# Tuning a nanobody against a Chloroflexota peptidase A1 domain-containing protein

The target, a peptidase A1 domain-containing protein from a Chloroflexota bacterium, or possibly one domain of it: MAQYTNGFDSYQVFYYSGPTQFLAVIQVYASGVFNGRIGFYPDAGPVIPNGEIQPTGVKVPAINYPISHFDAVMGILRFEKPLYIFLDTGTGVGFLGTAQPEPVGEQEGK

The starting nanobody (VHH): QVQLVETGGGLVQPGGSLRLSCTASGFTSSGFFITWYRQAPGKQRELVAVITGSGDFTNYTDSVRGRFTISRDNTKNMVYLQMNSLKPEDTAVYYCNVDNTTSWGQGTQVTVSS

Backbone model:
Amino acid sequence: MAQYTNGFDSYQVFYYSGPTQFLAVIQVYASGVFNGRIGFYPDAGPVIPNGEIQPTGVKVPAINYPISHFDAVMGILRFEKPLYIFLDTGTGVGFLGTAQPEPVGEQEGK
Amino acid sequence: QVQLVETGGGLVQPGGSLRLSCTASGFTSSGFFITWYRQAPGKQRELVAVITGSGDFTNYTDSVRGRFTISRDNTKNMVYLQMNSLKPEDTAVYYCNVDNTTSWGQGTQVTVSS
């Protein structure tokens, strides 16, 4: 199990015109290195769960929202810094954050 | 080059079962979400089931929940769709795909007919 806190400083938006699994995808980068993905699935379809992906050989978080949330996510990306993708692979809980979570002491297990 | 090949379709009676296979080549499929879609004649292609790269999480469209099970065997680089309690409404060409590729295989035909 892994917990990701992946900061980023740039992003690339793909807004698809065709029938695709995600209607939009945002790839995020830390100093030019691919560091996570945000996917936007159709509102009418099933929720697509969060998880890790490894398209370049390094595991990174992928978090997903319904496409109706696209404008809110873009608002965060355009106006807020610093930004992070959080993912806990044990629970599948993930979020887009505007501040790095503060470290707690050594890991406590759970 | 990423390649996904669908197999396992056929003709089956209502209430029957089929197991579809998605064989990946040219890449390690566990690094990607894998999704099964289906397309009936005259209808749009729809998502049926999705599995995360690790296999820890799955989800389904409502019409198949409880009847279909997506799974993966990462040692064989394969993803499966077990389809139970099949209904005529499940008749379609079934496709598997990785991430958001726009390139589709030939699919595998499932026909449920009384």

The site centres on the target's Pro46 to Gly57 stretch, which runs from a loop through a short strand into another loop. Nearby lie the target's Tyr16, Thr20 to Phe22, Arg37, Ala62, Asn64 and Thr89 to Gly92.

Every structure and effect on binding here comes from computation, not experiment. Each candidate is made from the best design so far, the incumbent, and compared with it. Numbering is sequential along each chain rather than by an antibody scheme, and all replacements fall in the nanobody's binding loops, CDR1 to CDR3.

## 1. Phe57→Gly, Asn100→Leu and Thr102→Asp

The starting nanobody has no reliable modelled position on the target, so its contacts are unknown. What follows from Phe57→Gly in CDR2 with Asn100→Leu and Thr102→Asp in CDR3?

Prediction: The candidate is predicted to bind more weakly. It cannot be placed reliably either, so contacts offer no explanation.

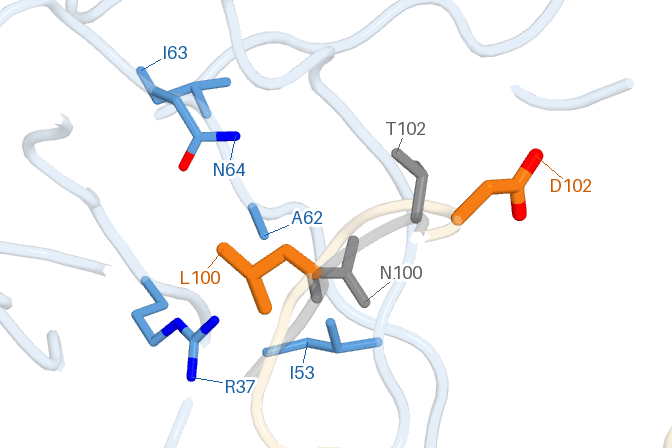
Asn100→Leu and Thr102→Asp, with the old binder overlaid on the new pose, show old side chains in gray, new ones in orange and target residues, including Arg37, Ile53 and Asn64, in blue. Throughout, dashed lines are the polar contacts of just the one model drawn; the description keeps to bonds found in a majority of the models.

## 2. Asn100→Gly

What if Asn100→Gly alone removes a CDR3 side chain whose partners are unknown?

Prediction: Predicted binding is reduced, and the pose remains uncertain. The starting design stays the incumbent.

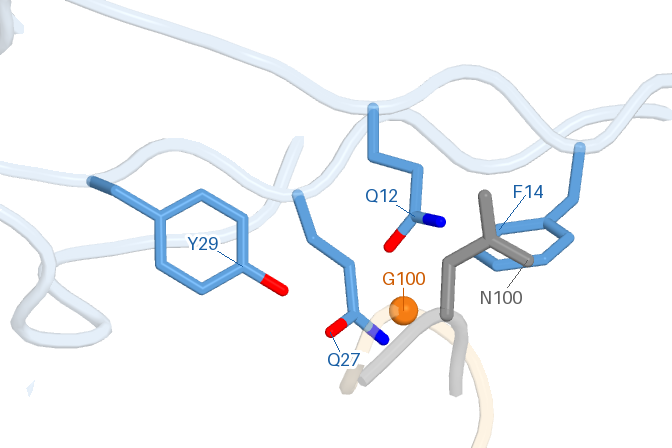
Asn100→Gly appears near target Gln12, Phe14, Gln27 and Tyr29, with the old binder overlaid on the new pose.

## 3. Phe33→Tyr

Phe33 in CDR1 likewise has no known partners. Does adding a hydroxyl through Phe33→Tyr matter?

Prediction: This candidate is predicted to bind far more tightly and becomes the incumbent. A well-defined complex emerges, with Tyr33 resting against target Ile48, Pro49 and Ile53. It hydrogen-bonds to target Asn64 and the backbone of target Pro49 and Gly51. The hydroxyl probably fixes the ring in one position, since hydrogen bonds are more directional than nonpolar contacts.

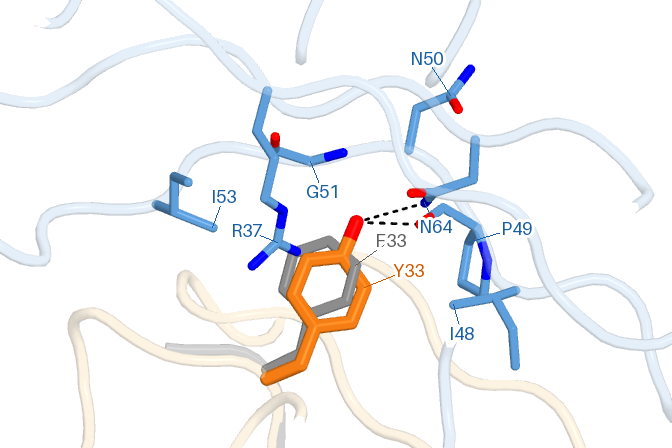
Phe33→Tyr is shown among target Ile48, Pro49, Gly51, Ile53 and Asn64.

## 4. Phe32→Ala

The neighbouring Phe32 lies against target Pro55. What does removing its ring with Phe32→Ala do?

Prediction: Predicted binding is essentially unchanged, and Phe32 stays. Ala32 makes no lasting contact, while binder Thr52 meets target Gly51 and binder Asp56 approaches the similarly charged target Glu52. The ring appears dispensable.

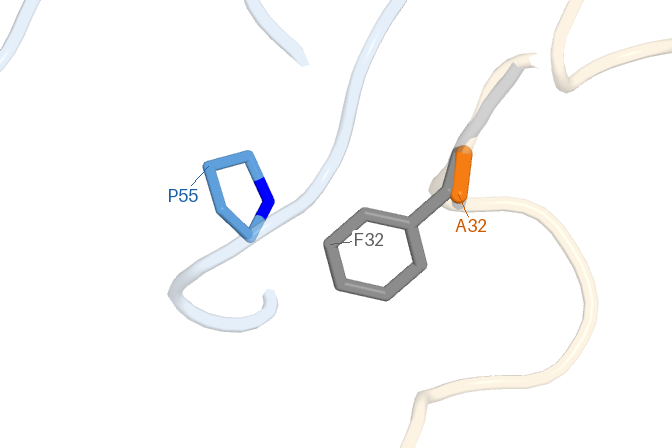
Phe32→Ala is shown beside target Pro55.

## 5. Phe32→Tyr

How does Phe32→Tyr fare, adding a hydroxyl to the ring that touches target Pro55?

Prediction: It comes out about level in the prediction and is not kept. Tyr32 touches the same proline, and its hydroxyl finds no target partner.

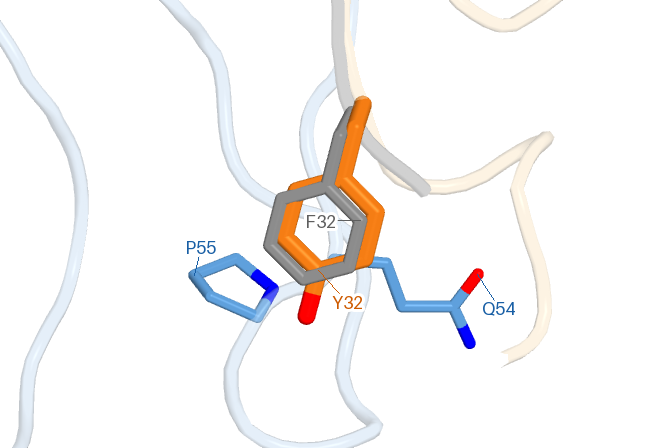
Phe32→Tyr appears with target Gln54 and Pro55.

## 6. Gly31→Tyr, Phe57→Tyr and Asn100→Gly

In the binder, Gly31 shares a backbone hydrogen bond with target Gln54, and Phe57 contacts target Pro49, Thr89, Thr91 and Gly92. Binder Asn100 touches target Thr20 and Phe22 and bonds to the backbone of target Gln21 and Phe22. What happens with Gly31→Tyr, Phe57→Tyr and Asn100→Gly together?

Prediction: The combination is predicted to destabilize the complex greatly, leaving no dependable pose. Losing Asn100's bonds may contribute, but no single replacement can be blamed.

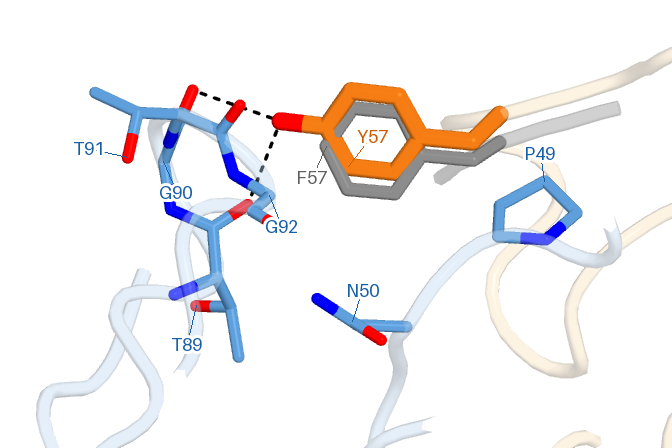
Phe57→Tyr is shown with target Pro49 and Thr89 to Gly92.

## 7. Asn59→Val

Asn59 in CDR2 hydrogen-bonds to the backbone of target Val47. How does a branched, nonpolar side chain do here, with Asn59→Val?

Prediction: Predicted binding is sharply reduced, and the nanobody's placement becomes uncertain. Valine's side chain cannot form that bond, which is a likely cause.

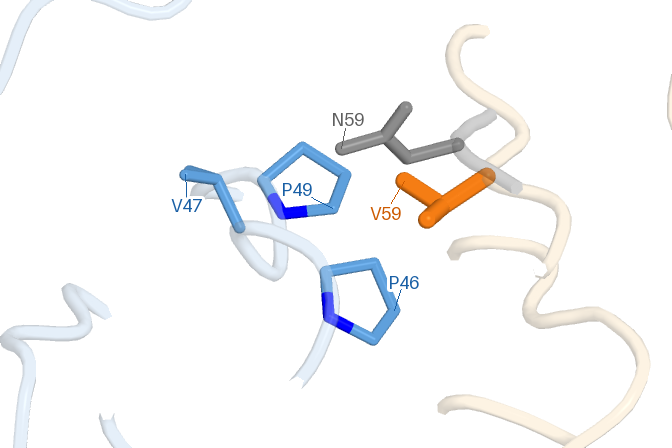
Asn59→Val appears beside target Pro46, Val47 and Pro49.

## 8. Gly31→Ala

Binder Gly31 meets target Gln54 backbone to backbone. What does the extra methyl group of Gly31→Ala bring?

Prediction: The candidate comes out behind in the prediction. Ala31 keeps the hydrogen bond and adds packing against target Gln54, so the contacts do not explain the loss.

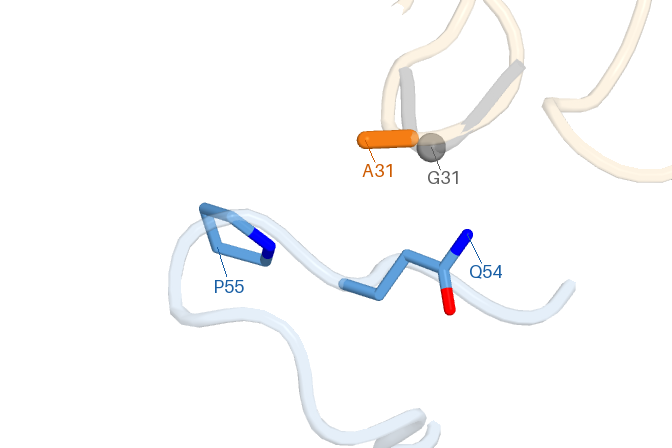
Gly31→Ala is shown with target Gln54 and Pro55.

## 9. Gly31→Phe, Phe57→Arg and Asp99→Glu

Binder Gly31 bonds to target Gln54, binder Phe57 lies against target Pro49, Thr89, Thr91 and Gly92, and Asp99 in CDR3 forms a salt bridge with target Arg37. What comes of combining Gly31→Phe, Phe57→Arg and Asp99→Glu?

Prediction: Together they are predicted to boost binding, and all three join Tyr33 in the incumbent. Phe31 keeps the backbone bond and leans on target Gln54. Arg57 retains most of the old packing and hydrogen-bonds to the backbone of target Thr89, Gly90 and Thr91, a role suited to its donor-rich tip. The longer Glu99 preserves the salt bridge and reaches target Phe22.

Elsewhere, binder Ser29 and Ser30 gain hydrogen bonds to target Gln54 and Pro55 respectively, and binder Tyr33 touches target Ala62. The credit cannot be divided among the replacements.

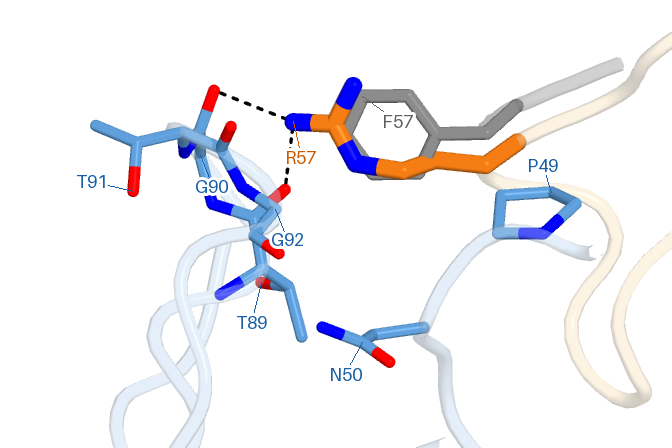
Phe57→Arg appears with target Pro49 and Thr89 to Gly92.

## 10. Arg57→Tyr

Binder Arg57 now bonds to the target backbone from Thr89 to Thr91. What does exchanging its charged tip for a phenol ring, Arg57→Tyr, do?

Prediction: The candidate is predicted to bind much more weakly. Tyr57 keeps the same partners and even adds a bond to the backbone of target Gly92, but the contacts just gained by binder Ser29, Ser30 and Tyr33 vanish. The rigid ring may fit locally at the expense of CDR1's seating.

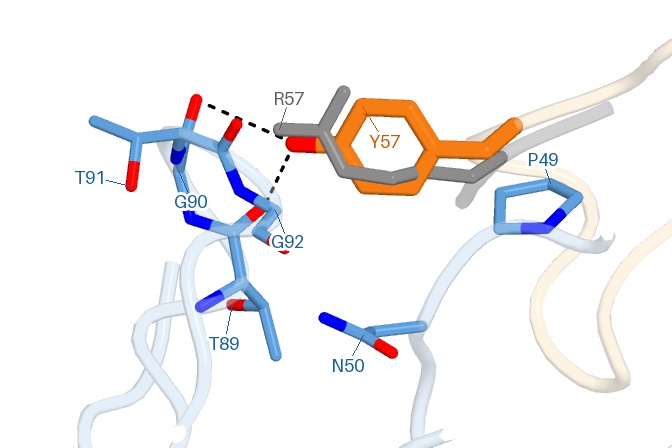
Arg57→Tyr is shown against target Pro49 and Thr89 to Gly92.

## 11. Asn59→Glu

Binder Asn59 bonds to the backbone of target Val47. What if Asn59→Glu puts a longer, acidic side chain there?

Prediction: This is predicted to diminish binding severely, and no clear pose remains. If asparagine donates its bond to a backbone carbonyl, charged glutamate could not take over.

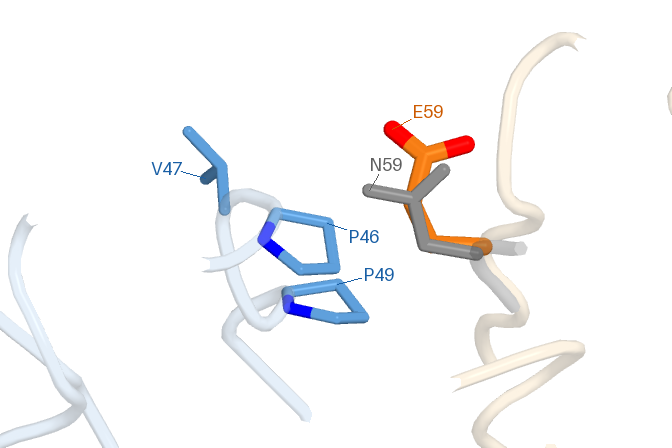
Asn59→Glu appears near target Pro46, Val47 and Pro49.

## 12. Ser54→Phe

Ser54 in CDR2 hydrogen-bonds to target Glu52. How does the large aromatic ring of Ser54→Phe compare?

Prediction: It comes out far behind in the prediction, without a trustworthy pose. The missing hydroxyl, the added bulk or both may be responsible.

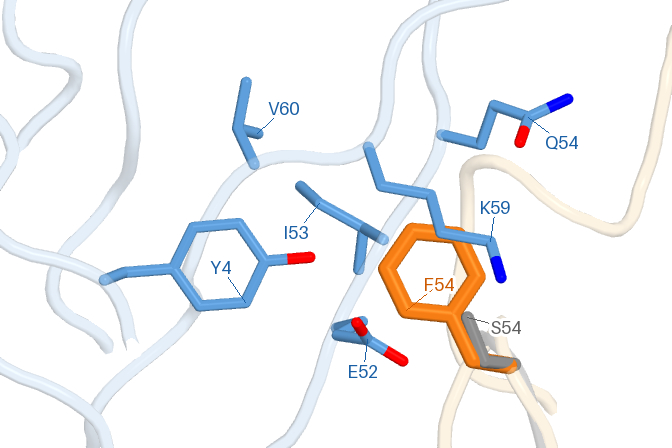
Ser54→Phe is overlaid on the earlier pose near target Tyr4, Glu52, Ile53 and Lys59.

## 13. Ser54→Pro

What about Ser54→Pro, which swaps the serine bonded to target Glu52 for a compact ring?

Prediction: Predicted binding is again greatly reduced, and the pose is unresolved. Both replacements remove the hydroxyl, suggesting that its bond matters, although proline may also distort the loop.

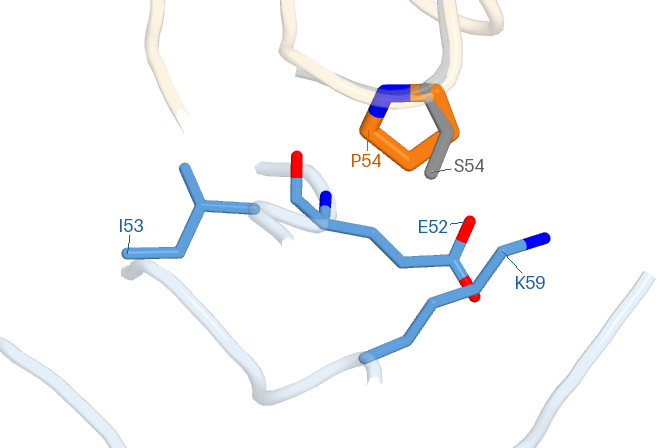
Ser54→Pro is overlaid on the earlier pose beside target Glu52, Ile53 and Lys59.

## 14. Asp56→Trp, Arg57→Tyr and Asn100→Tyr

Binder Asp56 sits near the like charge of target Glu52, and binder Arg57 bonds to the target's Thr89 to Thr91 loop. Binder Asn100 touches target Tyr16 and Phe22 and bonds to the backbone of target Gln21 and Phe22. What results from making all three aromatic with Asp56→Trp, Arg57→Tyr and Asn100→Tyr?

Prediction: The set is predicted to destabilize the complex severely, leaving no reliable placement. Arg57→Tyr was costly alone and might suffice to explain this, so the value of removing Asp56's charge remains unknown.

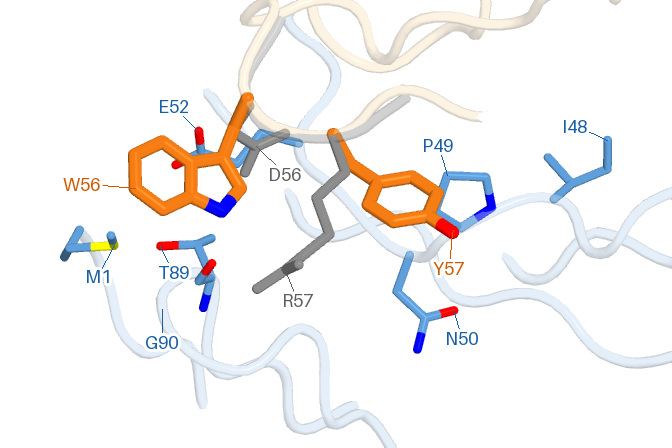
Asp56→Trp and Arg57→Tyr are overlaid on the earlier pose near target Pro49, Glu52, Thr89 and Gly90.

## 15. Asn59→Leu

Leucine resembles asparagine in shape but is nonpolar. What does Asn59→Leu do where the binder bonds to the backbone of target Val47?

Prediction: The candidate is predicted to bind far more weakly. Leu59 contacts target Pro46 and Pro49 but loses the hydrogen bond. CDR1 also shifts, with Ser30 replacing Phe31 as the backbone partner of target Gln54. Valine, glutamate and leucine all lack asparagine's amide, which points to that group as the requirement.

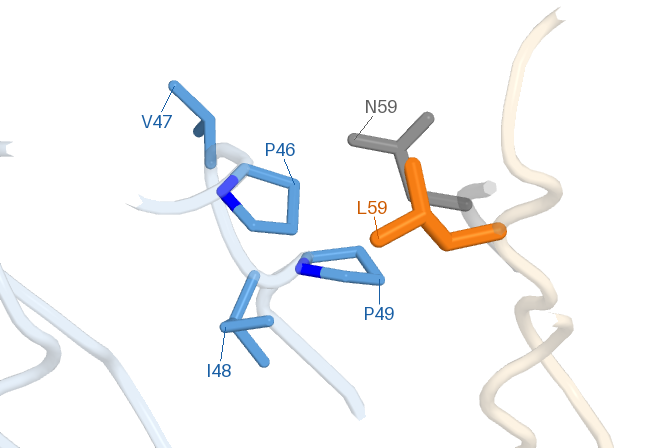
Asn59→Leu is shown along target Pro46 to Pro49.

## 16. Tyr33→Trp

Binder Tyr33 nestles against target Ile48, Ile53 and Ala62 and hydrogen-bonds to target Pro49, Gly51 and Asn64. How does the larger ring system of Tyr33→Trp fare?

Prediction: It is predicted to diminish binding greatly, and the defined pose disappears. Tryptophan, like the original phenylalanine, lacks the hydroxyl, so an aromatic ring alone seems insufficient.

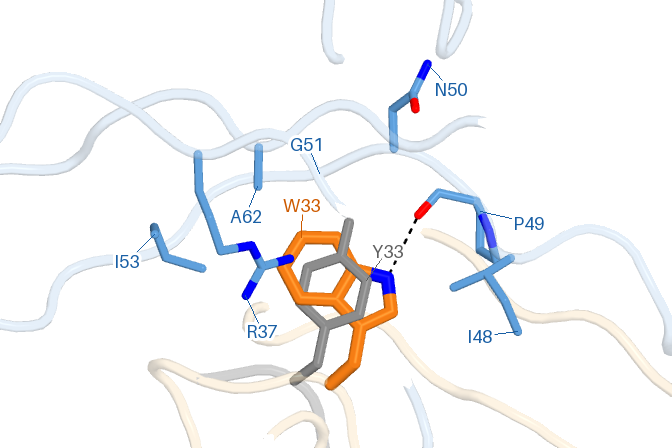
Tyr33→Trp appears among target Ile48, Pro49, Gly51, Ile53 and Ala62.

## 17. Thr101→Ser

Thr101 in CDR3 makes no consistent contact with the target. Does removing a methyl group through Thr101→Ser make a difference?

Prediction: Predicted binding is improved, making this candidate the incumbent. Ser101 has no regular target partner either. Binder Phe32 gains contact with target Ile53, while binder Asn100 loses its bond to target Gln21. The effect may be indirect, as these contacts do not clearly explain it.

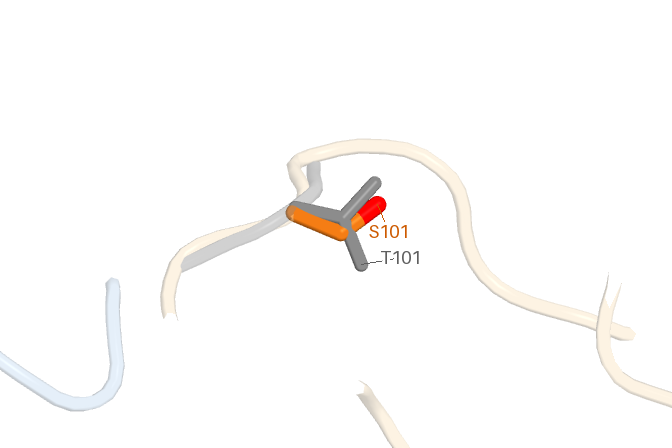
Thr101→Ser is shown with no target residue close enough to draw.

## 18. Ser30→Gln

Ser30 in CDR1 touches target Pro55 and bonds to its backbone. What does a longer polar side chain, Ser30→Gln, change?

Prediction: Predicted binding is about unchanged, so Ser30 stays. Gln30 makes the same contacts, suggesting that either side chain serves, although binder Phe32 loses touch with target Ile53.

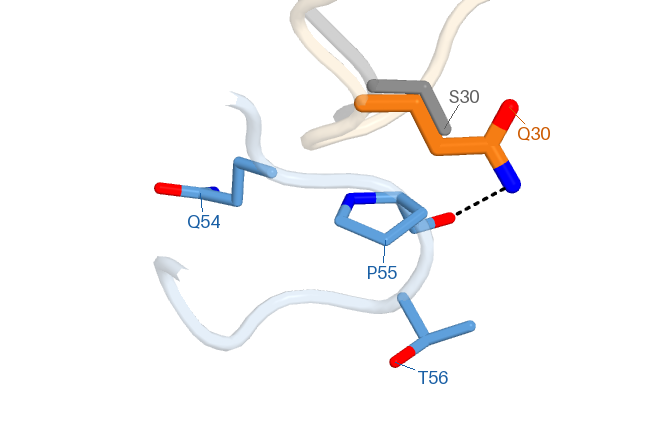
Ser30→Gln appears beside target Gln54, Pro55 and Thr56.

## What the target wants from a binder

The best design is candidate 17, which carries Gly31→Phe, Phe33→Tyr, Phe57→Arg, Asp99→Glu and Thr101→Ser. It has a confidently modelled interface and is predicted to bind far more tightly than the starting nanobody.

Its sequence: QVQLVETGGGLVQPGGSLRLSCTASGFTSSFFYITWYRQAPGKQRELVAVITGSGDRTNYTDSVRGRFTISRDNTKNMVYLQMNSLKPEDTAVYYCNVENSTSWGQGTQVTVSS

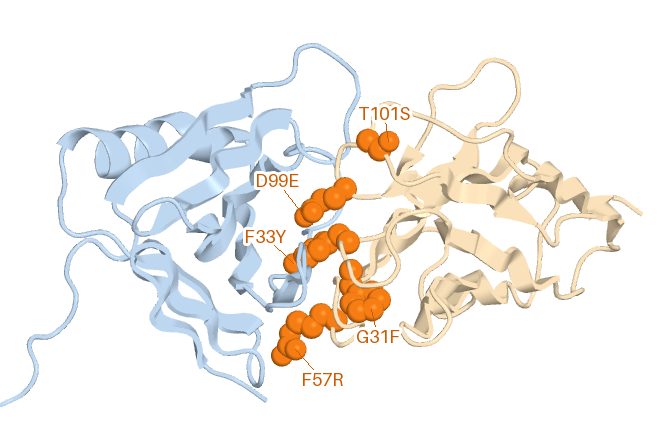
The whole final complex shows the target in pale blue and the binder in pale orange, with side chains that differ from the start as orange spheres.

The predictions favor side chains that hydrogen-bond to the target's backbone. The clearest case is binder Tyr33, whose ring lies against target Ile48, Ile53 and Ala62 while its hydroxyl reaches target Pro49 and Gly51. In CDR2, they favor asparagine at 59 for target Val47 and arginine over tyrosine at 57 for the target's Thr89 to Thr91 loop. They also favor serine at 54, whose small side chain bonds to target Glu52.

In CDR3, the favored design pairs an acidic Glu99 with target Arg37 and sets Asn100 against target Tyr16 and Phe22, though neither is tested alone in this pose. Serine is preferred to threonine at binder position 101. In CDR1, positions 30 and 32 tolerate the replacements tried, while position 31 supplies a backbone bond to target Gln54 and its ideal side chain is unsettled.

The predictions argue against trading the polar groups of binder Tyr33, Ser54 or Asn59 for hydrophobic bulk, and against an acid at 59. Extra contacts at one residue are not enough to favor a replacement, especially when bonds elsewhere are lost.